Antibody Fv variants against a bacterial NifU C-terminal domain protein

The starting design is an antibody Fv whose loops rest on a helical face of its target, a bacterial NIF system FeS cluster assembly NifU C-terminal domain-containing protein. All structures and binding outcomes here are computer predictions, not measurements.

Target: MEEQSEQVQEVLSKLRPFLLRDGGDVELVDVEDGIVRLRLMGACGNCPSSTITLKAGIERALMAEVPGVTEIEQVF

Starting design: VH: QITLKESGPTLVKPTQTLTLTCTFSGFSLSDSVILLSWIRQPPGKALEWLALITALDNKYNNPSLKSRLTVTKDTSKNQVVLTMTNMDPVDTATYYCARMDVIIAFDYWGQGTLVTVSS VL: DIQMTQSPSSLSTSVGDRVTITCRASQGIDSRLAWYQQKPGKAPKLLIYEASNLQSGVASRFSGSGSGTDFTFTISSLQPEDVATYFCQQDKIIPYTFGQGTKLEIK

HC and LC mark the antibody's heavy and light chains, each numbered sequentially. HC Ser32 and Val33 cover the patch formed by target Lys14, Leu15, Phe18 and Ala61. HC Thr54, Ala55, Leu56 and Asn58 hydrogen-bond to target Glu65, while HC Val102 lies against target Arg60 and Ala61, and HC Ile103 against target Leu54. LC Arg32 forms a salt bridge with target Glu59, as LC Asp91 does with target Arg60. Each trial mutates the best design so far, called the parent sequence.

Trial 1. HC Ser32 rests against target Phe18. Should isoleucine in its place make binding worse than in the starting design? Prediction: No, it should bind better, and this variant becomes the parent sequence. HC Ile32 contacts target Lys14, Leu15 and Glu65, while HC Val33 trades its former partners for target Phe18. A branched hydrocarbon probably covers this partly nonpolar patch better than a small hydroxyl side chain.

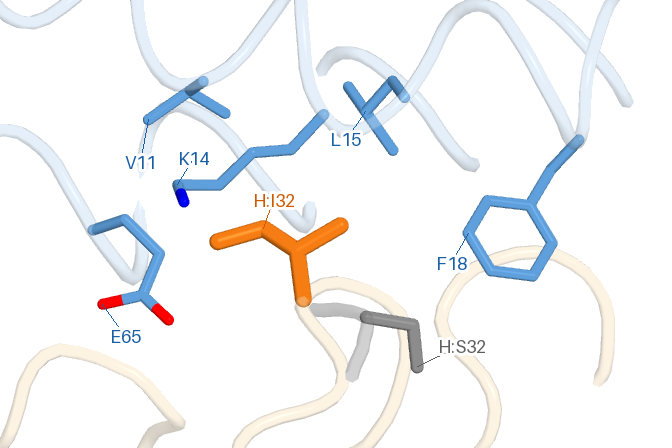
Isoleucine (orange) in place of HC Ser32 (gray), with target Lys14, Leu15, Phe18 and Glu65 in blue. In every panel, a dashed line is a polar contact in that particular model; the text follows the consensus of the predictions, so the two can differ.

Trial 2. HC Ile103 now only grazes target Thr53, Gly57 and Arg60. What does phenylalanine in its place do to binding? Prediction: It enhances binding greatly, and the mutation is carried forward. The ring settles against target Leu15, Leu54, Gly57 and Ile58. Glycine has no side chain, so it plausibly leaves a hollow among these hydrophobic residues that phenylalanine can fill and isoleucine cannot.

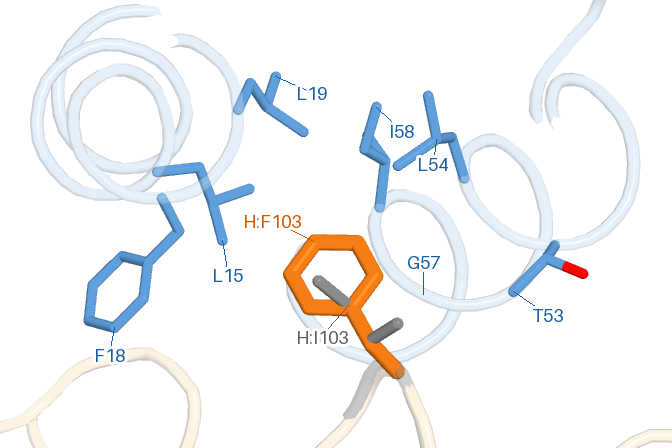
Phenylalanine in place of HC Ile103, with target Leu15, Leu54, Gly57 and Ile58.

Trial 3. LC Asn53 makes slight contact with target Thr53. How does a variant with glycine in its place bind, compared with the parent sequence? Prediction: It binds about equally well, and the parent sequence stays. The glycine has no lasting contact with the target, and the asparagine's light touch apparently contributes little.

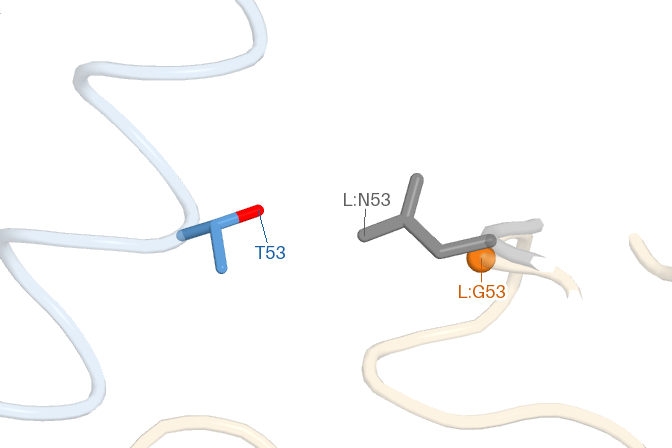
Glycine in place of LC Asn53, with target Thr53.

Trial 4. HC Phe103 sits among target Leu15, Leu54, Gly57 and Ile58. Is arginine in its place better, worse or a tie? Prediction: Worse, so phenylalanine stays. Arginine merely brushes target Phe18, Thr53, Gly57 and Arg60. Length alone seems insufficient here, since a flexible, charged side chain is a poor match for a hydrophobic hollow.

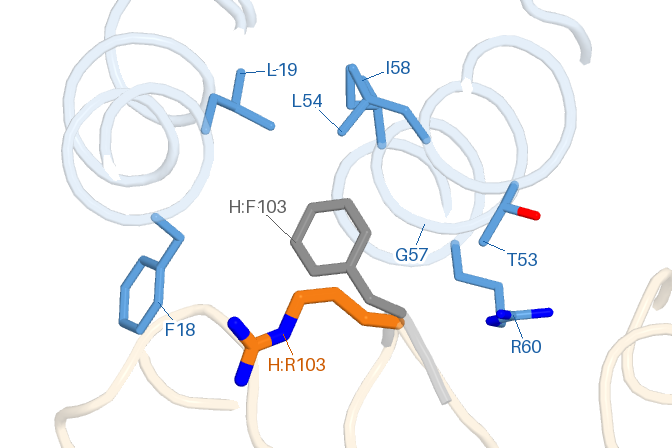
Arginine in place of HC Phe103, with target Phe18, Thr53, Gly57 and Arg60.

Trial 5. HC Leu56 leans on target Glu65 and also makes a backbone hydrogen bond to it. Should asparagine in place of this leucine weaken binding? Prediction: Yes, it should bind worse than the parent sequence, and it is dropped. Asparagine keeps both interactions and adds a hydrogen bond to target Glu65, so the contacts do not explain the loss. Possibly the new bond fails to repay the cost of stripping water from an amide.

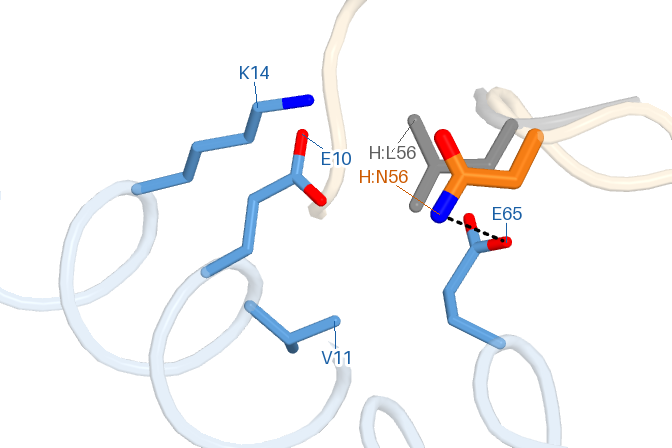
Asparagine in place of HC Leu56, with target Glu10, Val11, Lys14 and Glu65.

Trial 6. HC Val102 fits against target Gly57, Arg60 and Ala61, with a backbone hydrogen bond to that arginine, which HC Ile104 only skims. What do leucine in place of HC Val102 and aspartate in place of HC Ile104 do together? Prediction: They impair binding severely, and neither is kept. Leucine holds the other contacts but loses target Gly57, and aspartate forms no salt bridge with target Arg60. The longer leucine may fit badly, or the new charge may be costly; the trial cannot separate these effects.

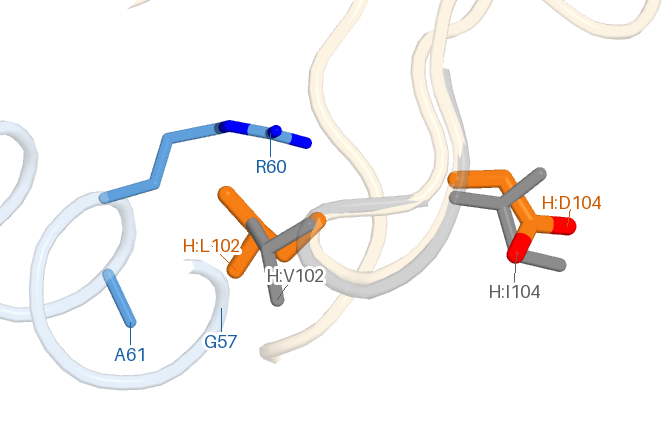
Leucine in place of HC Val102 and aspartate in place of HC Ile104, with target Gly57, Arg60 and Ala61.

Trial 7. HC Phe103 contacts target Leu15, Leu54, Gly57 and Ile58, whereas HC Ala105 has no stable target partner. How does the antibody bind with isoleucine in place of HC Phe103 and glycine in place of HC Ala105? Prediction: It binds far more weakly than the parent sequence, which is retained. Isoleucine scarcely reaches target Thr53, Gly57 and Arg60, and glycine just grazes that arginine. Trial 2 isolates the exchange at HC position 103, so losing the ring is probably the main cause.

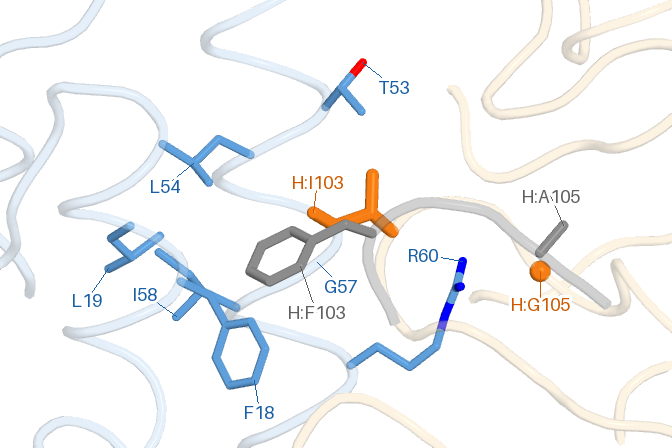
Isoleucine in place of HC Phe103 and glycine in place of HC Ala105, with target Thr53, Leu54, Gly57 and Arg60.

Trial 8. HC Ile32 lies against target Lys14, Leu15 and Glu65. Does tryptophan in its place rate as better, worse or a tie? Prediction: Worse by a wide margin, so isoleucine stays. Tryptophan meets target Glu10, Val11 and Lys14, giving up Leu15 and Glu65. The bulky indole seems unable to fit where isoleucine sits.

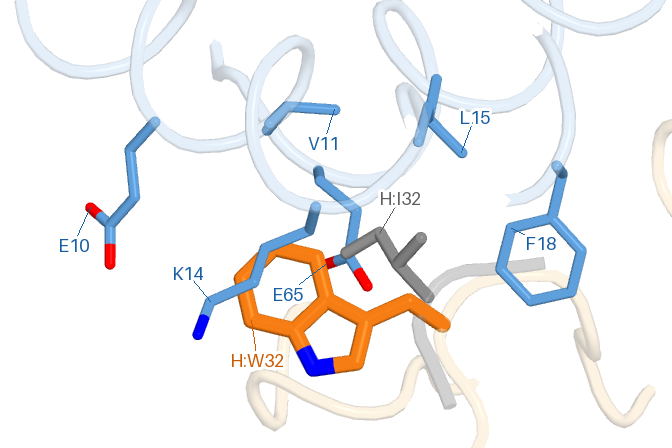
Tryptophan in place of HC Ile32, with target Glu10, Val11, Lys14, Leu15 and Glu65.

Trial 9. HC Tyr60 rests on target Ala64 and hydrogen-bonds to the backbone of target Met63 and Ala64, while LC Glu50 lightly touches target Ile52, Thr53 and Ala56. Should histidine in place of HC Tyr60, with asparagine in place of LC Glu50, make binding worse? Prediction: No, it should bind better, and both mutations join the parent sequence. Histidine keeps the interactions with target Ala64, and asparagine hydrogen-bonds to target Arg60. Elsewhere, HC Ile32 gains target Phe18 and HC Leu56 gains target Lys14. The interface may settle more snugly, but neither mutation can be credited alone.

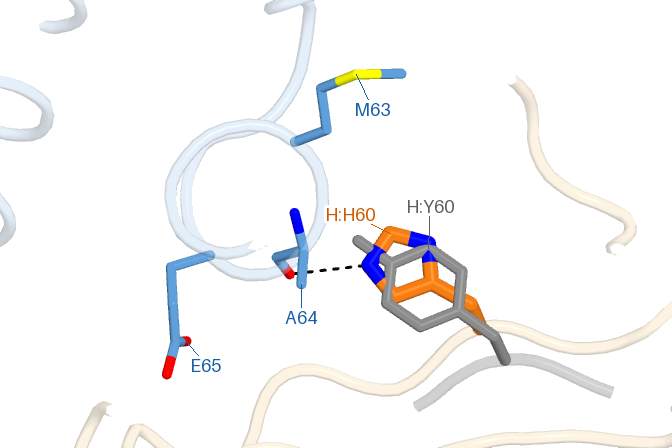
Histidine in place of HC Tyr60, with target Met63, Ala64 and Glu65.

Trial 10. HC Ile32 now contacts target Lys14, Leu15, Phe18 and Glu65. What does tryptophan in its place do in this parent sequence? Prediction: It impairs binding and is set aside. Tryptophan lies against only target Val11 and Lys14, and HC Ala55 loses its backbone hydrogen bond to target Glu65. A loss in both backgrounds suggests that this position has a size limit.

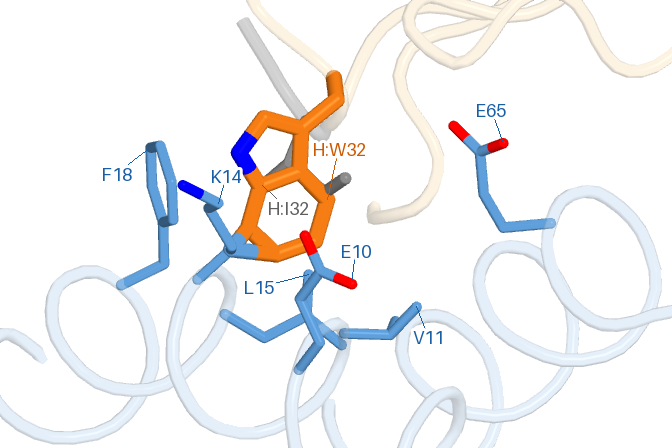
Tryptophan in place of HC Ile32, with target Val11, Lys14, Leu15, Phe18 and Glu65.

Trial 11. HC Asp31 sits against target Phe18. How does binding compare with serine in place of this aspartate? Prediction: The variant binds much as the parent sequence does, so aspartate remains. Serine hardly reaches the ring, and HC Ile32 exchanges target Phe18 for Val11. Neither the charge nor the contact of the aspartate appears essential.

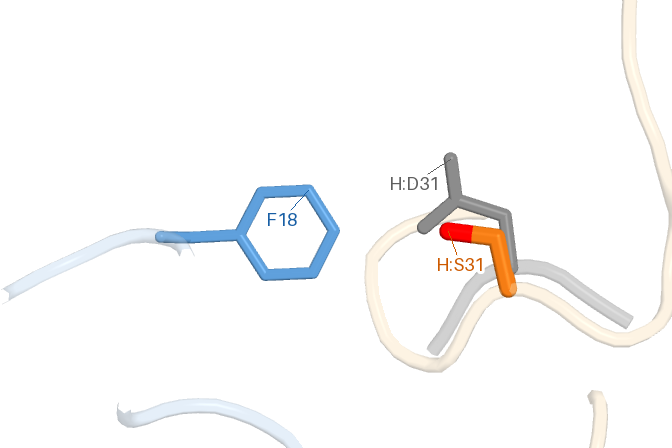
Serine in place of HC Asp31, with target Phe18.

Trial 12. Target Arg60 has a hydrogen bond with LC Asn50 and a closely packed salt bridge with LC Asp91. Is glutamate in place of LC Asn50, with glycine in place of LC Asp91, better, worse or a tie? Prediction: A tie, leaving the parent sequence unchanged. Glutamate takes over the salt bridge, and glycine makes a backbone hydrogen bond to the same arginine. One acid may be standing in for the other, although the paired mutations could hide opposing effects.

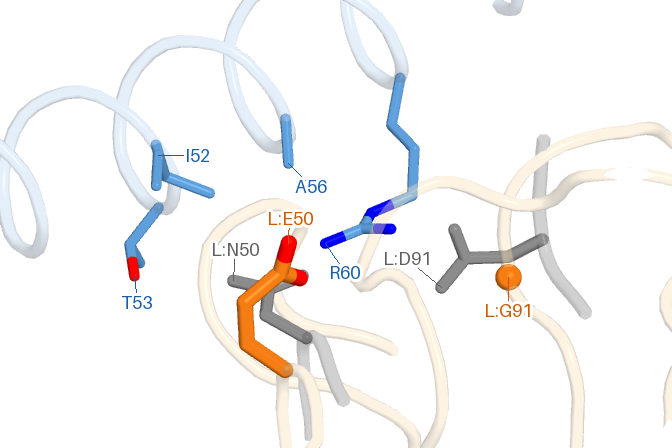
Glutamate in place of LC Asn50 and glycine in place of LC Asp91, with target Ile52, Thr53, Ala56 and Arg60.

Trial 13. HC Val33 touches target Phe18. Should a variant with isoleucine in place of this valine bind worse? Prediction: No, about the same as the parent sequence, which keeps valine. Isoleucine meets the same ring, and its extra carbon finds no new partner.

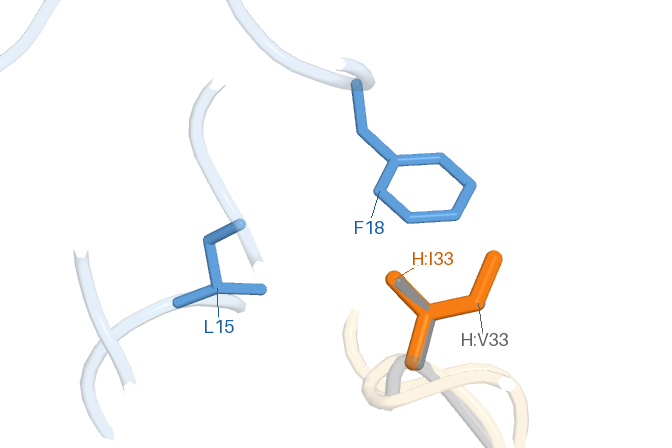
Isoleucine in place of HC Val33, with target Leu15 and Phe18.

Trial 14. LC Asp30 lies near target Glu59, which is also negative. What does asparagine in place of this aspartate do? Prediction: It leaves binding essentially unchanged and is not adopted. Asparagine removes the like-charge pairing but makes no persistent contact. The repulsion is probably weak, perhaps screened by water.

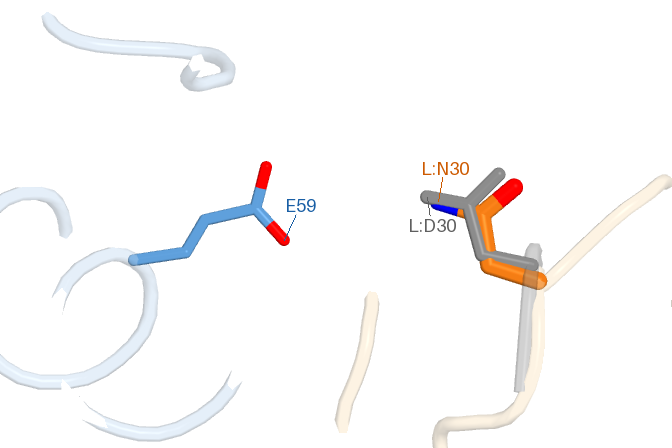
Asparagine in place of LC Asp30, with target Glu59.

Trial 15. HC Asn58 nestles against target Glu65 and hydrogen-bonds to its backbone and side chain. How does the antibody bind with aspartate in place of HC Asn58? Prediction: It binds more weakly than the parent sequence, so asparagine stays. Aspartate still touches target Glu65, but those hydrogen bonds vanish, as do the backbone bonds from HC Ala55 and Leu56. Replacing a donor with a negative charge probably unsettles the whole loop's hold on the glutamate.

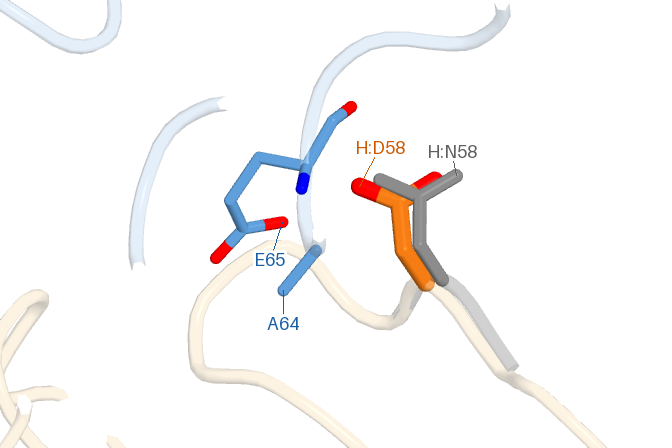
Aspartate in place of HC Asn58, with target Ala64 and Glu65.

Trial 16. HC Val102 still fits against target Gly57, Arg60 and Ala61. Does methionine in its place come out better, worse or tied? Prediction: Worse, and valine is retained. Methionine keeps the backbone hydrogen bond to target Arg60 but loses Gly57, as leucine does in trial 6. Some contacts from other loops to target Ala64 and Glu65 also lapse, suggesting that a longer side chain props the surfaces apart.

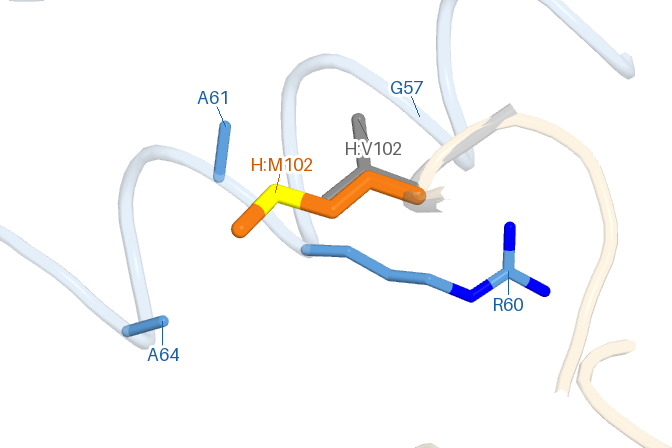
Methionine in place of HC Val102, with target Gly57, Arg60, Ala61 and Ala64.

The best design overall is the trial 9 variant, predicted to bind far better than the start, with a confidently modelled interface. It differs from the start by HC Ile32, HC His60, HC Phe103 and LC Asn50.

Final design: VH: QITLKESGPTLVKPTQTLTLTCTFSGFSLSDIVILLSWIRQPPGKALEWLALITALDNKHNNPSLKSRLTVTKDTSKNQVVLTMTNMDPVDTATYYCARMDVFIAFDYWGQGTLVTVSS VL: DIQMTQSPSSLSTSVGDRVTITCRASQGIDSRLAWYQQKPGKAPKLLIYNASNLQSGVASRFSGSGSGTDFTFTISSLQPEDVATYFCQQDKIIPYTFGQGTKLEIK

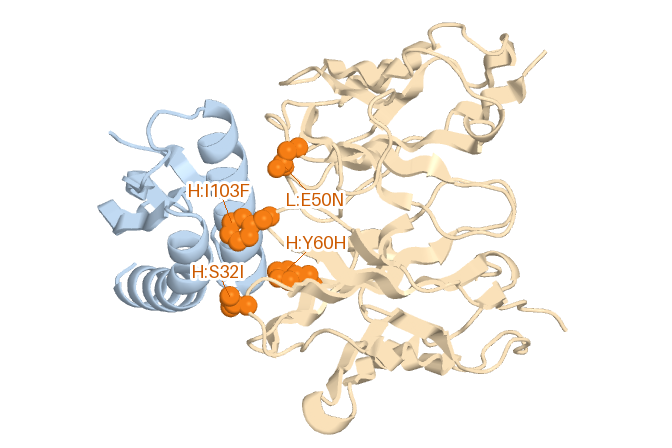
The whole final complex, with the target pale blue, the antibody pale orange and the side chains that differ from the start as orange spheres.

What does this target want from a binder? The predictions favor well-sized hydrophobic side chains, above all phenylalanine at HC 103, which in the final model lies against target Leu15, Leu19, Leu54 and Gly57. They also favor a medium, branched residue at HC 32 beside target Lys14 and Leu15, compact valine at HC 102, and leucine over asparagine at HC 56.

Around that core, they favor a neutral hydrogen-bond donor at HC 58 for target Glu65. The acidic partner of target Arg60 can apparently sit at LC 91 or LC 50, while HC His60 and LC Asn50 are supported only as a pair. HC 31, HC 33, LC 30 and LC 53 tolerate the mutations tried without predicted gain. The predictions argue against tryptophan at HC 32, longer side chains at HC 102, isoleucine or arginine at HC 103, and a negative charge at HC 58.